# Antibody variants against Arabidopsis PsbQ-like protein 3

The target is the chloroplastic PsbQ-like protein 3 of Arabidopsis thaliana.

Target sequence: SSSANAADFFNFGAPPPEPERTVELAQEGLRKNAENIKRIKEIMIEKKLWKEGGKELRRSASNMKQDFYLIIQAKPPKDRPLFRSLYSSLFNSITKMDYAARDGDETKVLEYYINIVAILDDIFPRI

Starting antibody Fv, with its heavy chain (HC) and light chain (LC) each numbered sequentially: VH: QVQLVQSGAEVKKPGASVKVSCKASGYIYKYSFSHWVRQAPGQGLEWMGYIIPSVNLIKYNEKFKGKATMTSDTSASTAYMELSSLRSDDTAVYYCARVGGGGLDMAYWGQGTTVTVSS VL: DIVMTQSPSTLSASVGDRVTITCKASQSVSFSLAWYQQKPGKAPKLLISDANTLASGVPSRFSGSGSGTEFTLTISSLQPDDFATYFCQQDRGSQLTFGQGTKLEIK

Co-folded model of the target and the binder:
Amino acid sequence: SSSANAADFFNFGAPPPEPERTVELAQEGLRKNAENIKRIKEIMIEKKLWKEGGKELRRSASNMKQDFYLIIQAKPPKDRPLFRSLYSSLFNSITKMDYAARDGDETKVLEYYINIVAILDDIFPRI
Amino acid sequence: QVQLVQSGAEVKKPGASVKVSCKASGYIYKYSFSHWVRQAPGQGLEWMGYIIPSVNLIKYNEKFKGKATMTSDTSASTAYMELSSLRSDDTAVYYCARVGGGGLDMAYWGQGTTVTVSS
Amino acid sequence: DIVMTQSPSTLSASVGDRVTITCKASQSVSFSLAWYQQKPGKAPKLLISDANTLASGVPSRFSGSGSGTEFTLTISSLQPDDFATYFCQQDRGSQLTFGQGTKLEIK
């Protein structure tokens, strides 16, 4: 990766902070982790790997929260309440999917996955 | 702008059957849940089950298995519920309800269909 | 099935009052709780999702709180339009269940 890190490296102070994540990279990250939720759902239902799937789901959710927060902060203040509502809906639904997986409840996992897809379909055209 | 319009009131004798319809207008998310909820006179709300028409996924409240049959006609944007072997305690208002794009809670409700079972 | 018990069964109040209605679950439903309002002869109307999230178009005087087994619906300053029956509903269990309802009447 290109950067001014060589000059900063020679300064002997604290290393320079990582370049800030762009909105474009956050959007790509959000899409990638949304696709990962589909793979996780398949692992849970088809392979009955509830604990492993839950762990992966929580990791993907954490990454998505960071990216979606960055996307929201880049929006005009007047639009942010809508995106905060979508944020809450999305991550509440992901949490419910995680709880259903802990119960081994295949049908509830599918129900919440369907809802997550609906929320993402609302999010992506707007970001 | 989603509106749900249910079929009209029905008066039936014990032993008969009834089929209630619920037609949706406006944009409906492809995988939206179509729920049915009943309310007997002076009583609270009782969930009967759902159908997701596009994938024909159906879940019944165990109490109503064998009593209720849920179907759908996706091309007509209409959900149906048939009640069989009607008894006087099936007298109730039957609501259809659909989830919105942002949640699994029942955001849209039909006006209700009163089914009266009497001799 | 998860039993949802509301209290009180009937509540008398005046316009301008702060009103709270409680809903208790027989086992934890985490935050998977919704509140509905129903007026006589009308279909229920969704007020609150996920314990504390206002549905679209619902006035800000309505709020929800709680998690696990105990939840409250609060109306901060009661309006004439708010006299109705209120139901909680859980979505954590495999079977959706409603509370028995709380009727809010004019004093």
């Amino acid at each position: 990766s290109s950067s001014a890190n060589a000059a900063d490296f020679f300064n002997f102070g604290a290393p320079p902070p990582e370049p800030e994540r762009t909105v474009e990279l956050a959007q790509e990250g959000l899409r990638k982790n949304a696709e990962n939720i589909k793979r996780i759902k398949e692992i849970m239902i088809e392979k009955k790997l509830w604990k492993e799937g839950g762990k992966e789901l929580r990791r993907s959710a954490s990454n998505m929260k960071q990216d979606f927060y960055l996307i929201i902060q880049a929006k005009p203040p007047k639009d942010r309440p809508l995106f905060r509502s979508l944020y809450s809906s999305l991550f509440n639904s992901i949490t419910k999917m995680d709880y259903a997986a802990r119960d081994g409840d295949e049908t509830k996992v599918l129900e919440y996955y369907i809802n997550i897809v609906a929320i993402l379909d609302d999010i992506f055209p707007r970001i | 702008q989603v509106q749900l319009v249910q079929s009209g009131a029905e008066v039936k004798k014990p032993g008969a059957s009834v089929k209630v319809s619920c037609k949706a207008s406006g944009y409906i998310y492809k995988y939206s849940f179509s729920h049915w909820v009943r309310q007997a006179p002076g009583q609270g709300l009782e969930w009967m089950g759902y159908i997701i028409p596009s994938v024909n996924l159906i879940k019944y409240n165990e109490k109503f298995k064998g009593k209720a049959t849920m179907t759908s006609d996706t091309s007509a944007s209409t959900a149906y519920m048939e009640l069989s072997s009607l008894r006087s305690d099936d007298t109730a208002v039957y609501y259809c309800a659909r989830v919105g794009g942002g949640g699994l809670d029942m955001a849209y409700w039909g006006q209700g269909t009163t089914v009266t079972v009497s001799s | 099935d998860i039993v949802m018990t509301q209290s009180p069964s009937t509540l008398s109040a005046s316009v301008g009052d702060r009103v709270t209605i409680t809903c208790k679950a027989s086992q934890s439903v985490s935050f998977s709780l919704a509140w509905y309002q129903q007026k006589p002869g009308k279909a229920p109307k969704l007020l609150i999702s996920d314990a504390n999230t206002l549905a679209s178009g619902v006035p800000s005087r309505f709020s929800g709180s709680g998690s696990g087994t105990e939840f409250t619906l609060t109306i901060s300053s009661l309006q004439p339009d708010d006299f109705a029956t209120y139901f909680c509903q859980q979505d954590r269990g495999s079977q959706l269940t409603f509370g028995q309802g709380t009727k809010l009447e004019i004093k």

Nothing here is measured in a lab: every structure and outcome is a computer prediction.

1. By the model's reckoning, the HC G102->Q variant is a weaker binder than the starting design, which remains the running best. The glycine, in CDR-H3, hydrogen-bonds to target S89 through its backbone. Glutamine keeps that bond and adds another from its side chain, while HC L57 picks up target L110. These gains don't explain the setback, but they show that an extra hydrogen bond need not make a better design.

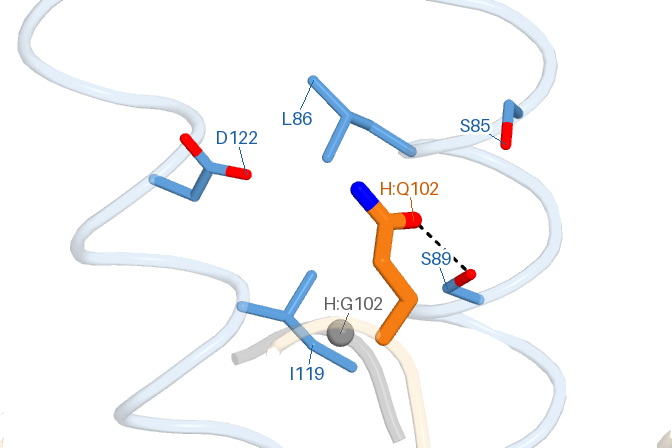
HC G102->Q near target L86, S89 and I119, with the old side chain in gray, the new one in orange and target residues in blue. Throughout, dashed lines are the polar contacts of just the one model drawn; a bond that most other predictions lack is treated as absent in the text.

2. The LC D91->I variant is no different from the running best in predicted binding. In CDR-L3, the aspartate hydrogen-bonds to target K108 and Y112 through its backbone, and to Y112 through its side chain too. Isoleucine retains only the K108 bond. The pose shifts, giving up some heavy-chain packing while the CDR-H3 backbone finds target N92 and S93. Losses and gains may cancel, and the aspartate stays.

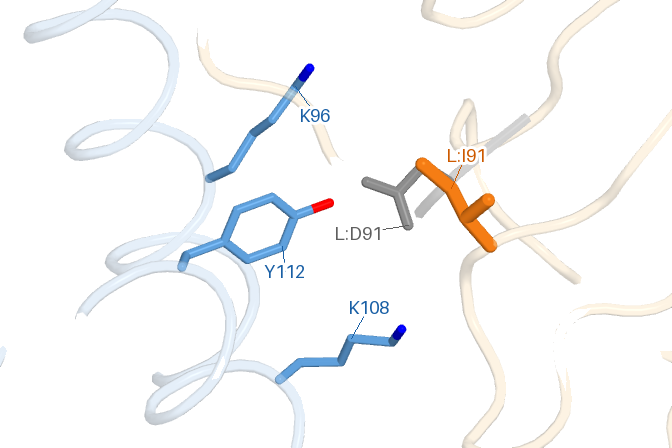
LC D91->I with target K96, K108 and Y112.

3. With HC L104->Y in place, predicted binding falls sharply. This CDR-H3 leucine rests against target Y112 and N115, whereas the tyrosine variant cannot be placed on the target with any certainty. A plausible reading is that the longer, rigid ring has too little room against the helix. The swap is dropped.

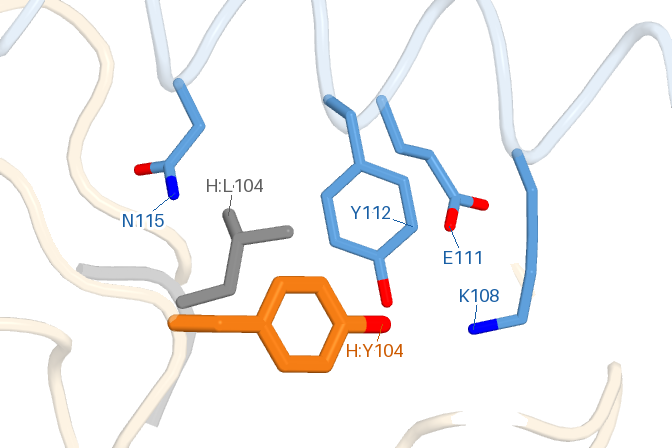
HC L104->Y with target E111, Y112 and N115.

4. The model rates the HC G101->H variant a slightly stronger binder than the running best. The CDR-H3 glycine only grazes target N115, A118 and I119. Histidine lies against target A118 and D122, hydrogen-bonding to D122 and to the A118 backbone. A polar ring seems well suited to this spot beside an acid. Elsewhere, HC Y29 gains a bond to target D121, and HC G102 loses its bond to target S89. The histidine is carried forward.

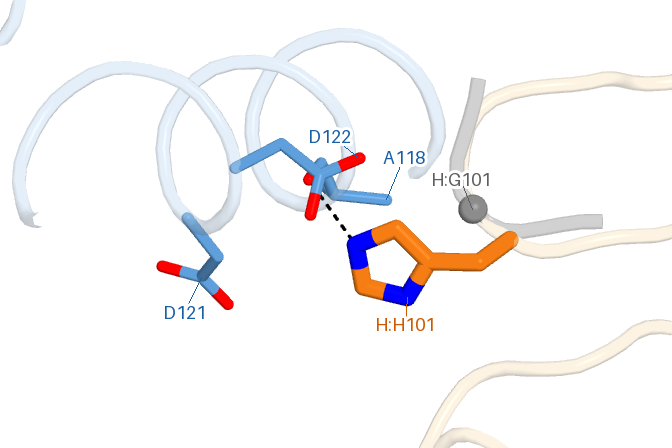
HC G101->H with target A118, D121 and D122.

5. The HC K59->H variant is predicted to be a far weaker binder than the running best. The lysine, in CDR-H2, lies along target T107 and forms a salt bridge with target E111. With histidine, the model finds no reliable binding arrangement. Histidine is shorter and mostly uncharged at neutral pH, so losing the salt bridge is a likely cause. Lysine stays.

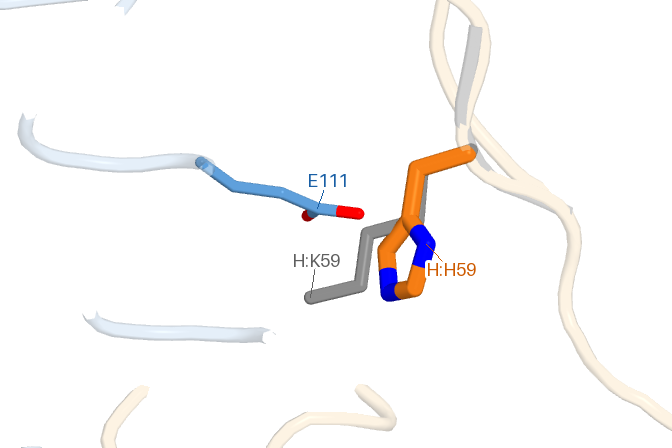
HC K59->H with target E111, the old binder overlaid on the new pose.

6. With HC V55->Y/LC S32->I in place, modelled binding rises. In CDR-H2, the valine has no consistent partner, while tyrosine reaches target I114. In CDR-L1, the serine merely brushes target K96, while isoleucine settles against K96 and Y99. HC L104 and LC S30 also gain contacts, though HC H101 loses its bond to the target A118 backbone. Both swaps plausibly bury more nonpolar surface, but neither can be credited alone. They enter the running best together.

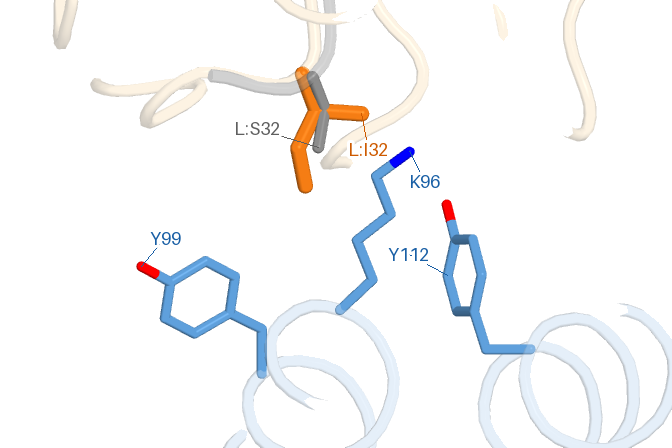
LC S32->I with target K96, Y99 and Y112.

7. By the model's reckoning, the HC G102->L variant binds more strongly than the running best, and it takes over that role. The glycine now only skims target S89, N115 and I119. Leucine extends this CDR-H3 position toward target L86 and D122 as well, yet all its contacts remain faint. It may loosely cover the surface or restrict a flexible loop; the contacts alone don't account for the gain.

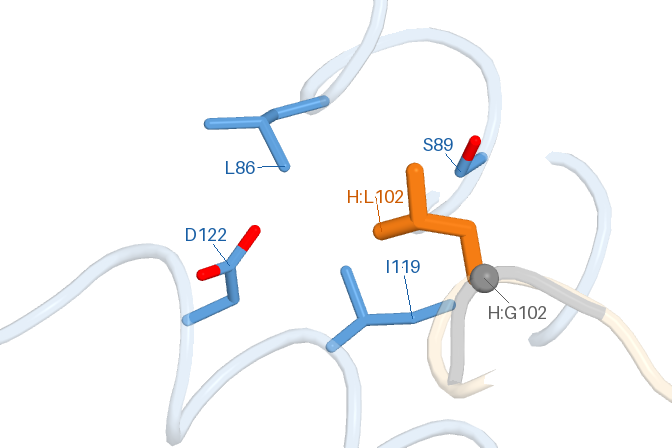
HC G102->L with target L86, S89, I119 and D122.

8. The HC Y29->S/HC L102->T variant is expected to bind about as well as the running best. The CDR-H1 tyrosine packs and hydrogen-bonds at target A118 and D121, whereas serine hardly reaches A118. In CDR-H3, threonine replaces leucine's loose contacts with packing and a backbone bond at target S89. HC Y31 picks up target A118, perhaps compensating, while HC H101 lets go of target D122. Neither swap is kept.

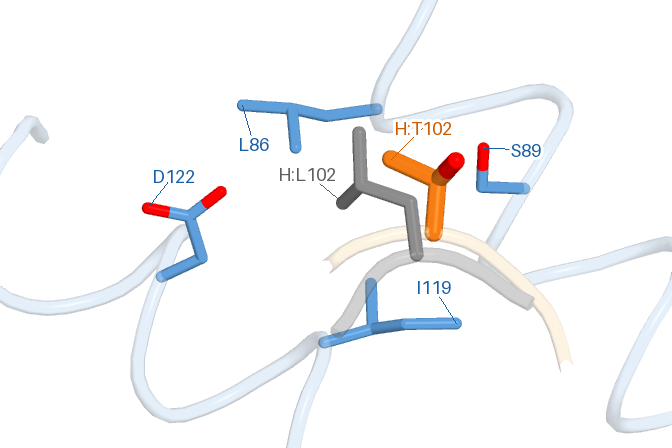
HC L102->T with target L86, S89, I119 and D122.

9. With HC L104->N in place, computed binding stays level. The leucine touches target E111, Y112 and N115. Asparagine still sits against the latter two and offers E111 a hydrogen bond. Set beside the tyrosine of design 3, this suggests that size matters more than hydrophobicity here, since a polar side chain of roughly leucine's shape is tolerated. The running best keeps leucine.

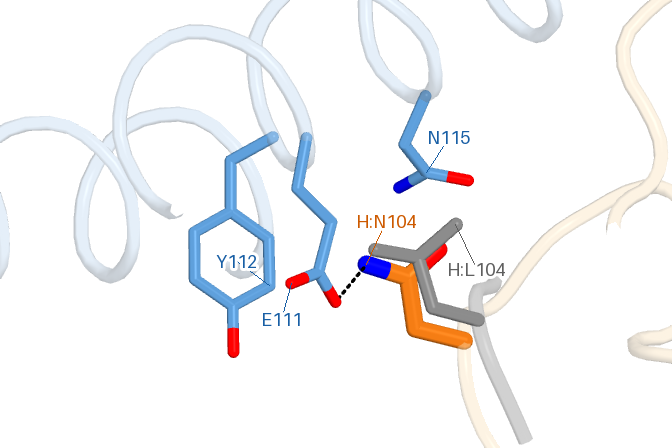
HC L104->N with target E111, Y112 and N115.

10. The model judges the HC Y29->I/LC F31->E variant a weaker binder than the running best. Isoleucine in CDR-H1 loses the tyrosine's hold on target A118 and D121. In CDR-L1, phenylalanine covers target N92, T95 and K96, but glutamate leaves that patch to touch and hydrogen-bond with target Y99. Losing the aromatic cover may be costly, although this pair cannot separate the two effects. Both swaps are set aside.

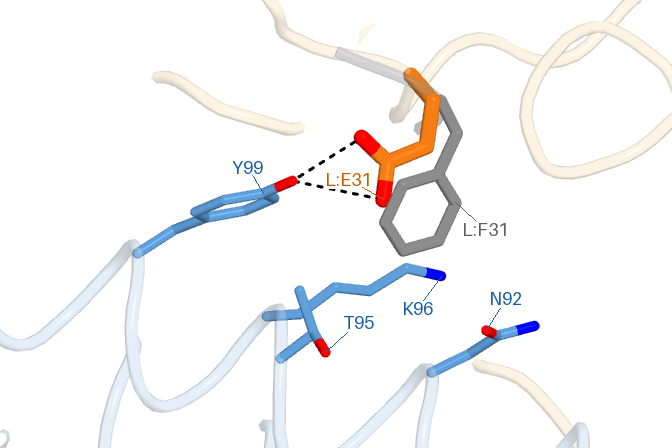
LC F31->E with target N92, T95, K96 and Y99.

11. The HC Y29->S variant, now with no accompanying swap, matches the running best in predicted binding. Serine gives up the tyrosine's packing and hydrogen bonds at target A118 and D121, keeping only a glancing contact with A118. Nearby HC Y31 then leans on target A118 and bonds to D121. The neighboring tyrosine appears to stand in, which would explain how a well-connected residue can be dispensable. The running best is unchanged.

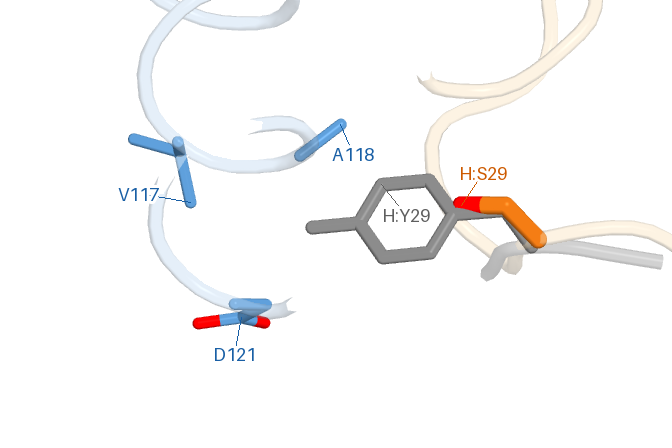
HC Y29->S with target V117, A118 and D121.

12. With HC Y29->S/HC L104->N in place, predicted binding holds steady. Serine retains only packing at target A118, while HC Y27 and HC Y31 take up target D121. The asparagine keeps leucine's contact with target N115 but trades E111 and Y112 for hydrogen bonds to target S93 and K96. Its partners differ from those in design 9, suggesting that a small amide has several options here. The pair is not carried forward.

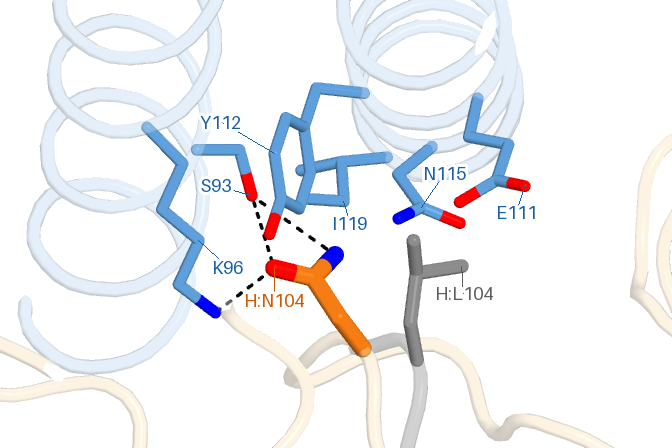
HC L104->N with target S93, K96, E111, Y112 and N115.

13. By the model's estimate, the LC R92->K variant is as good a binder as the running best. The CDR-L3 arginine rests on target Y99 and forms a salt bridge with target D103. Lysine preserves the bridge but loses the packing, and elsewhere HC K30 gains a salt bridge to target D121. Positive charge may therefore be what this position mainly supplies, though no neutral swap tests that. Arginine stays.

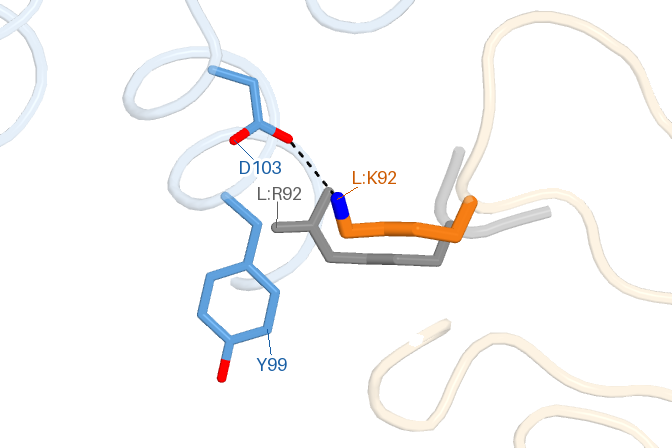
LC R92->K with target Y99 and D103.

14. The LC F31->Y variant is computed to be a weaker binder than the running best. Like the phenylalanine, tyrosine lies against target N92 and K96, and it adds a hydrogen bond to N92, but it exchanges target T95 for Y99. Across the interface, HC Y29 loses target D121 and HC Y55 loses target L110. Both replacements tried at this CDR-L1 position abandon T95, hinting that a plain nonpolar ring fits the patch best. Phenylalanine is retained.

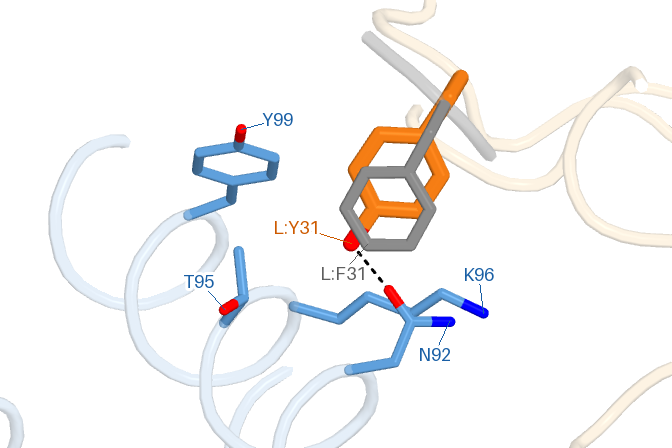
LC F31->Y with target N92, T95, K96 and Y99.

15. With HC G103->Q in place, modelled binding stays about level. This CDR-H3 glycine makes only passing contact with target N115, while glutamine hydrogen-bonds to target S89. HC H101 gains a backbone bond to target N115, but HC Y29 parts from target D121 and HC F33 from target I114. The loop seems to have room for the side chain without profiting from it, and glycine stays.

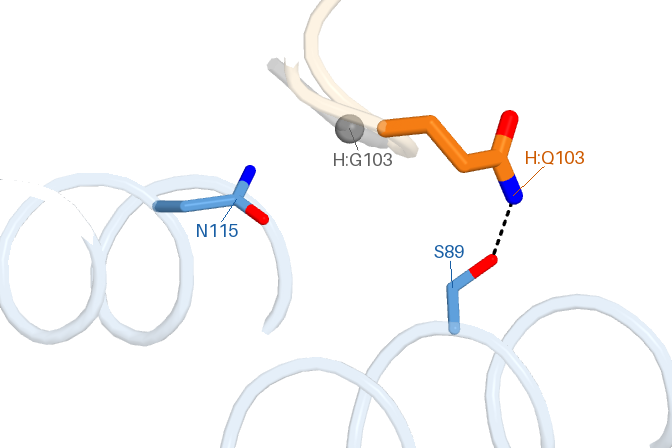
HC G103->Q with target S89 and N115.

16. The model puts the HC L102->Q variant on a par with the running best, so leucine remains. Where leucine makes only light contacts, glutamine sits against target L86 and S89 and hydrogen-bonds to target S85 and S89. The same residue fares worse than glycine in design 1, yet here it matches the leucine that beats glycine. The intervening swaps, perhaps the adjacent HC H101, may change what this position can use.

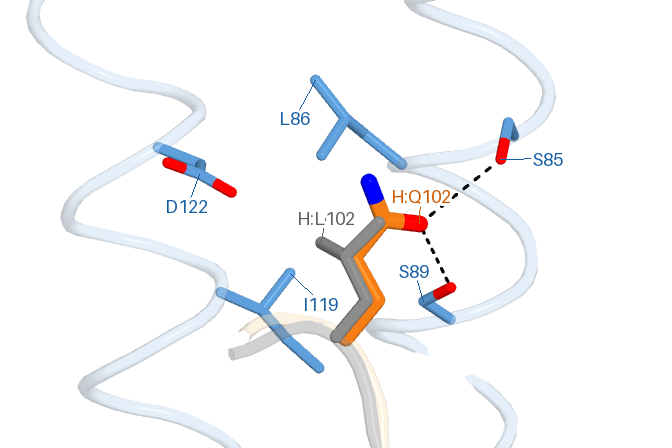
HC L102->Q with target S85, L86 and S89.

The best design overall is design 7, which carries HC V55->Y/HC G101->H/HC G102->L/LC S32->I and is predicted to bind far better than the start.

Its sequence: VH: QVQLVQSGAEVKKPGASVKVSCKASGYIYKYSFSHWVRQAPGQGLEWMGYIIPSYNLIKYNEKFKGKATMTSDTSASTAYMELSSLRSDDTAVYYCARVGHLGLDMAYWGQGTTVTVSS VL: DIVMTQSPSTLSASVGDRVTITCKASQSVSFILAWYQQKPGKAPKLLISDANTLASGVPSRFSGSGSGTEFTLTISSLQPDDFATYFCQQDRGSQLTFGQGTKLEIK

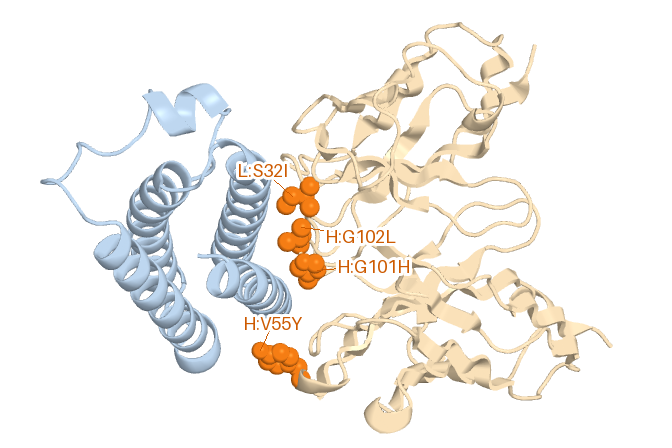
The whole final complex, with the target in pale blue, the binder in pale orange and side chains that differ from the start as orange spheres.

On this largely helical surface, the predictions favor a binder that pairs charges and packs closely. The positions that seem to carry the interface are HC 59, with a long, positive side chain for target E111; HC 104, with a medium-sized leucine or asparagine against target N115; and LC 31, with phenylalanine across target N92, T95 and K96. At LC 92, either arginine or lysine can pair with target D103.

Around that core, the predictions favor filling out some positions that scarcely reach the target. Histidine at HC 101 helps slightly beside target A118 and D122. Tyrosine at HC 55 and isoleucine at LC 32 help as a pair, the first on target L110 and I114 and the second on target K96 and Y99. With those present, HC 102 does better with leucine than glycine, and glutamine serves about equally. HC 29, HC 103 and LC 91 each tolerate a very different side chain.

The swaps to avoid, by these predictions, are histidine at HC 59, a ring as bulky as tyrosine at HC 104 and, probably, more polar replacements for LC F31. An added hydrogen bond is a poor guide on its own, since several designs gain one with no rise in predicted binding.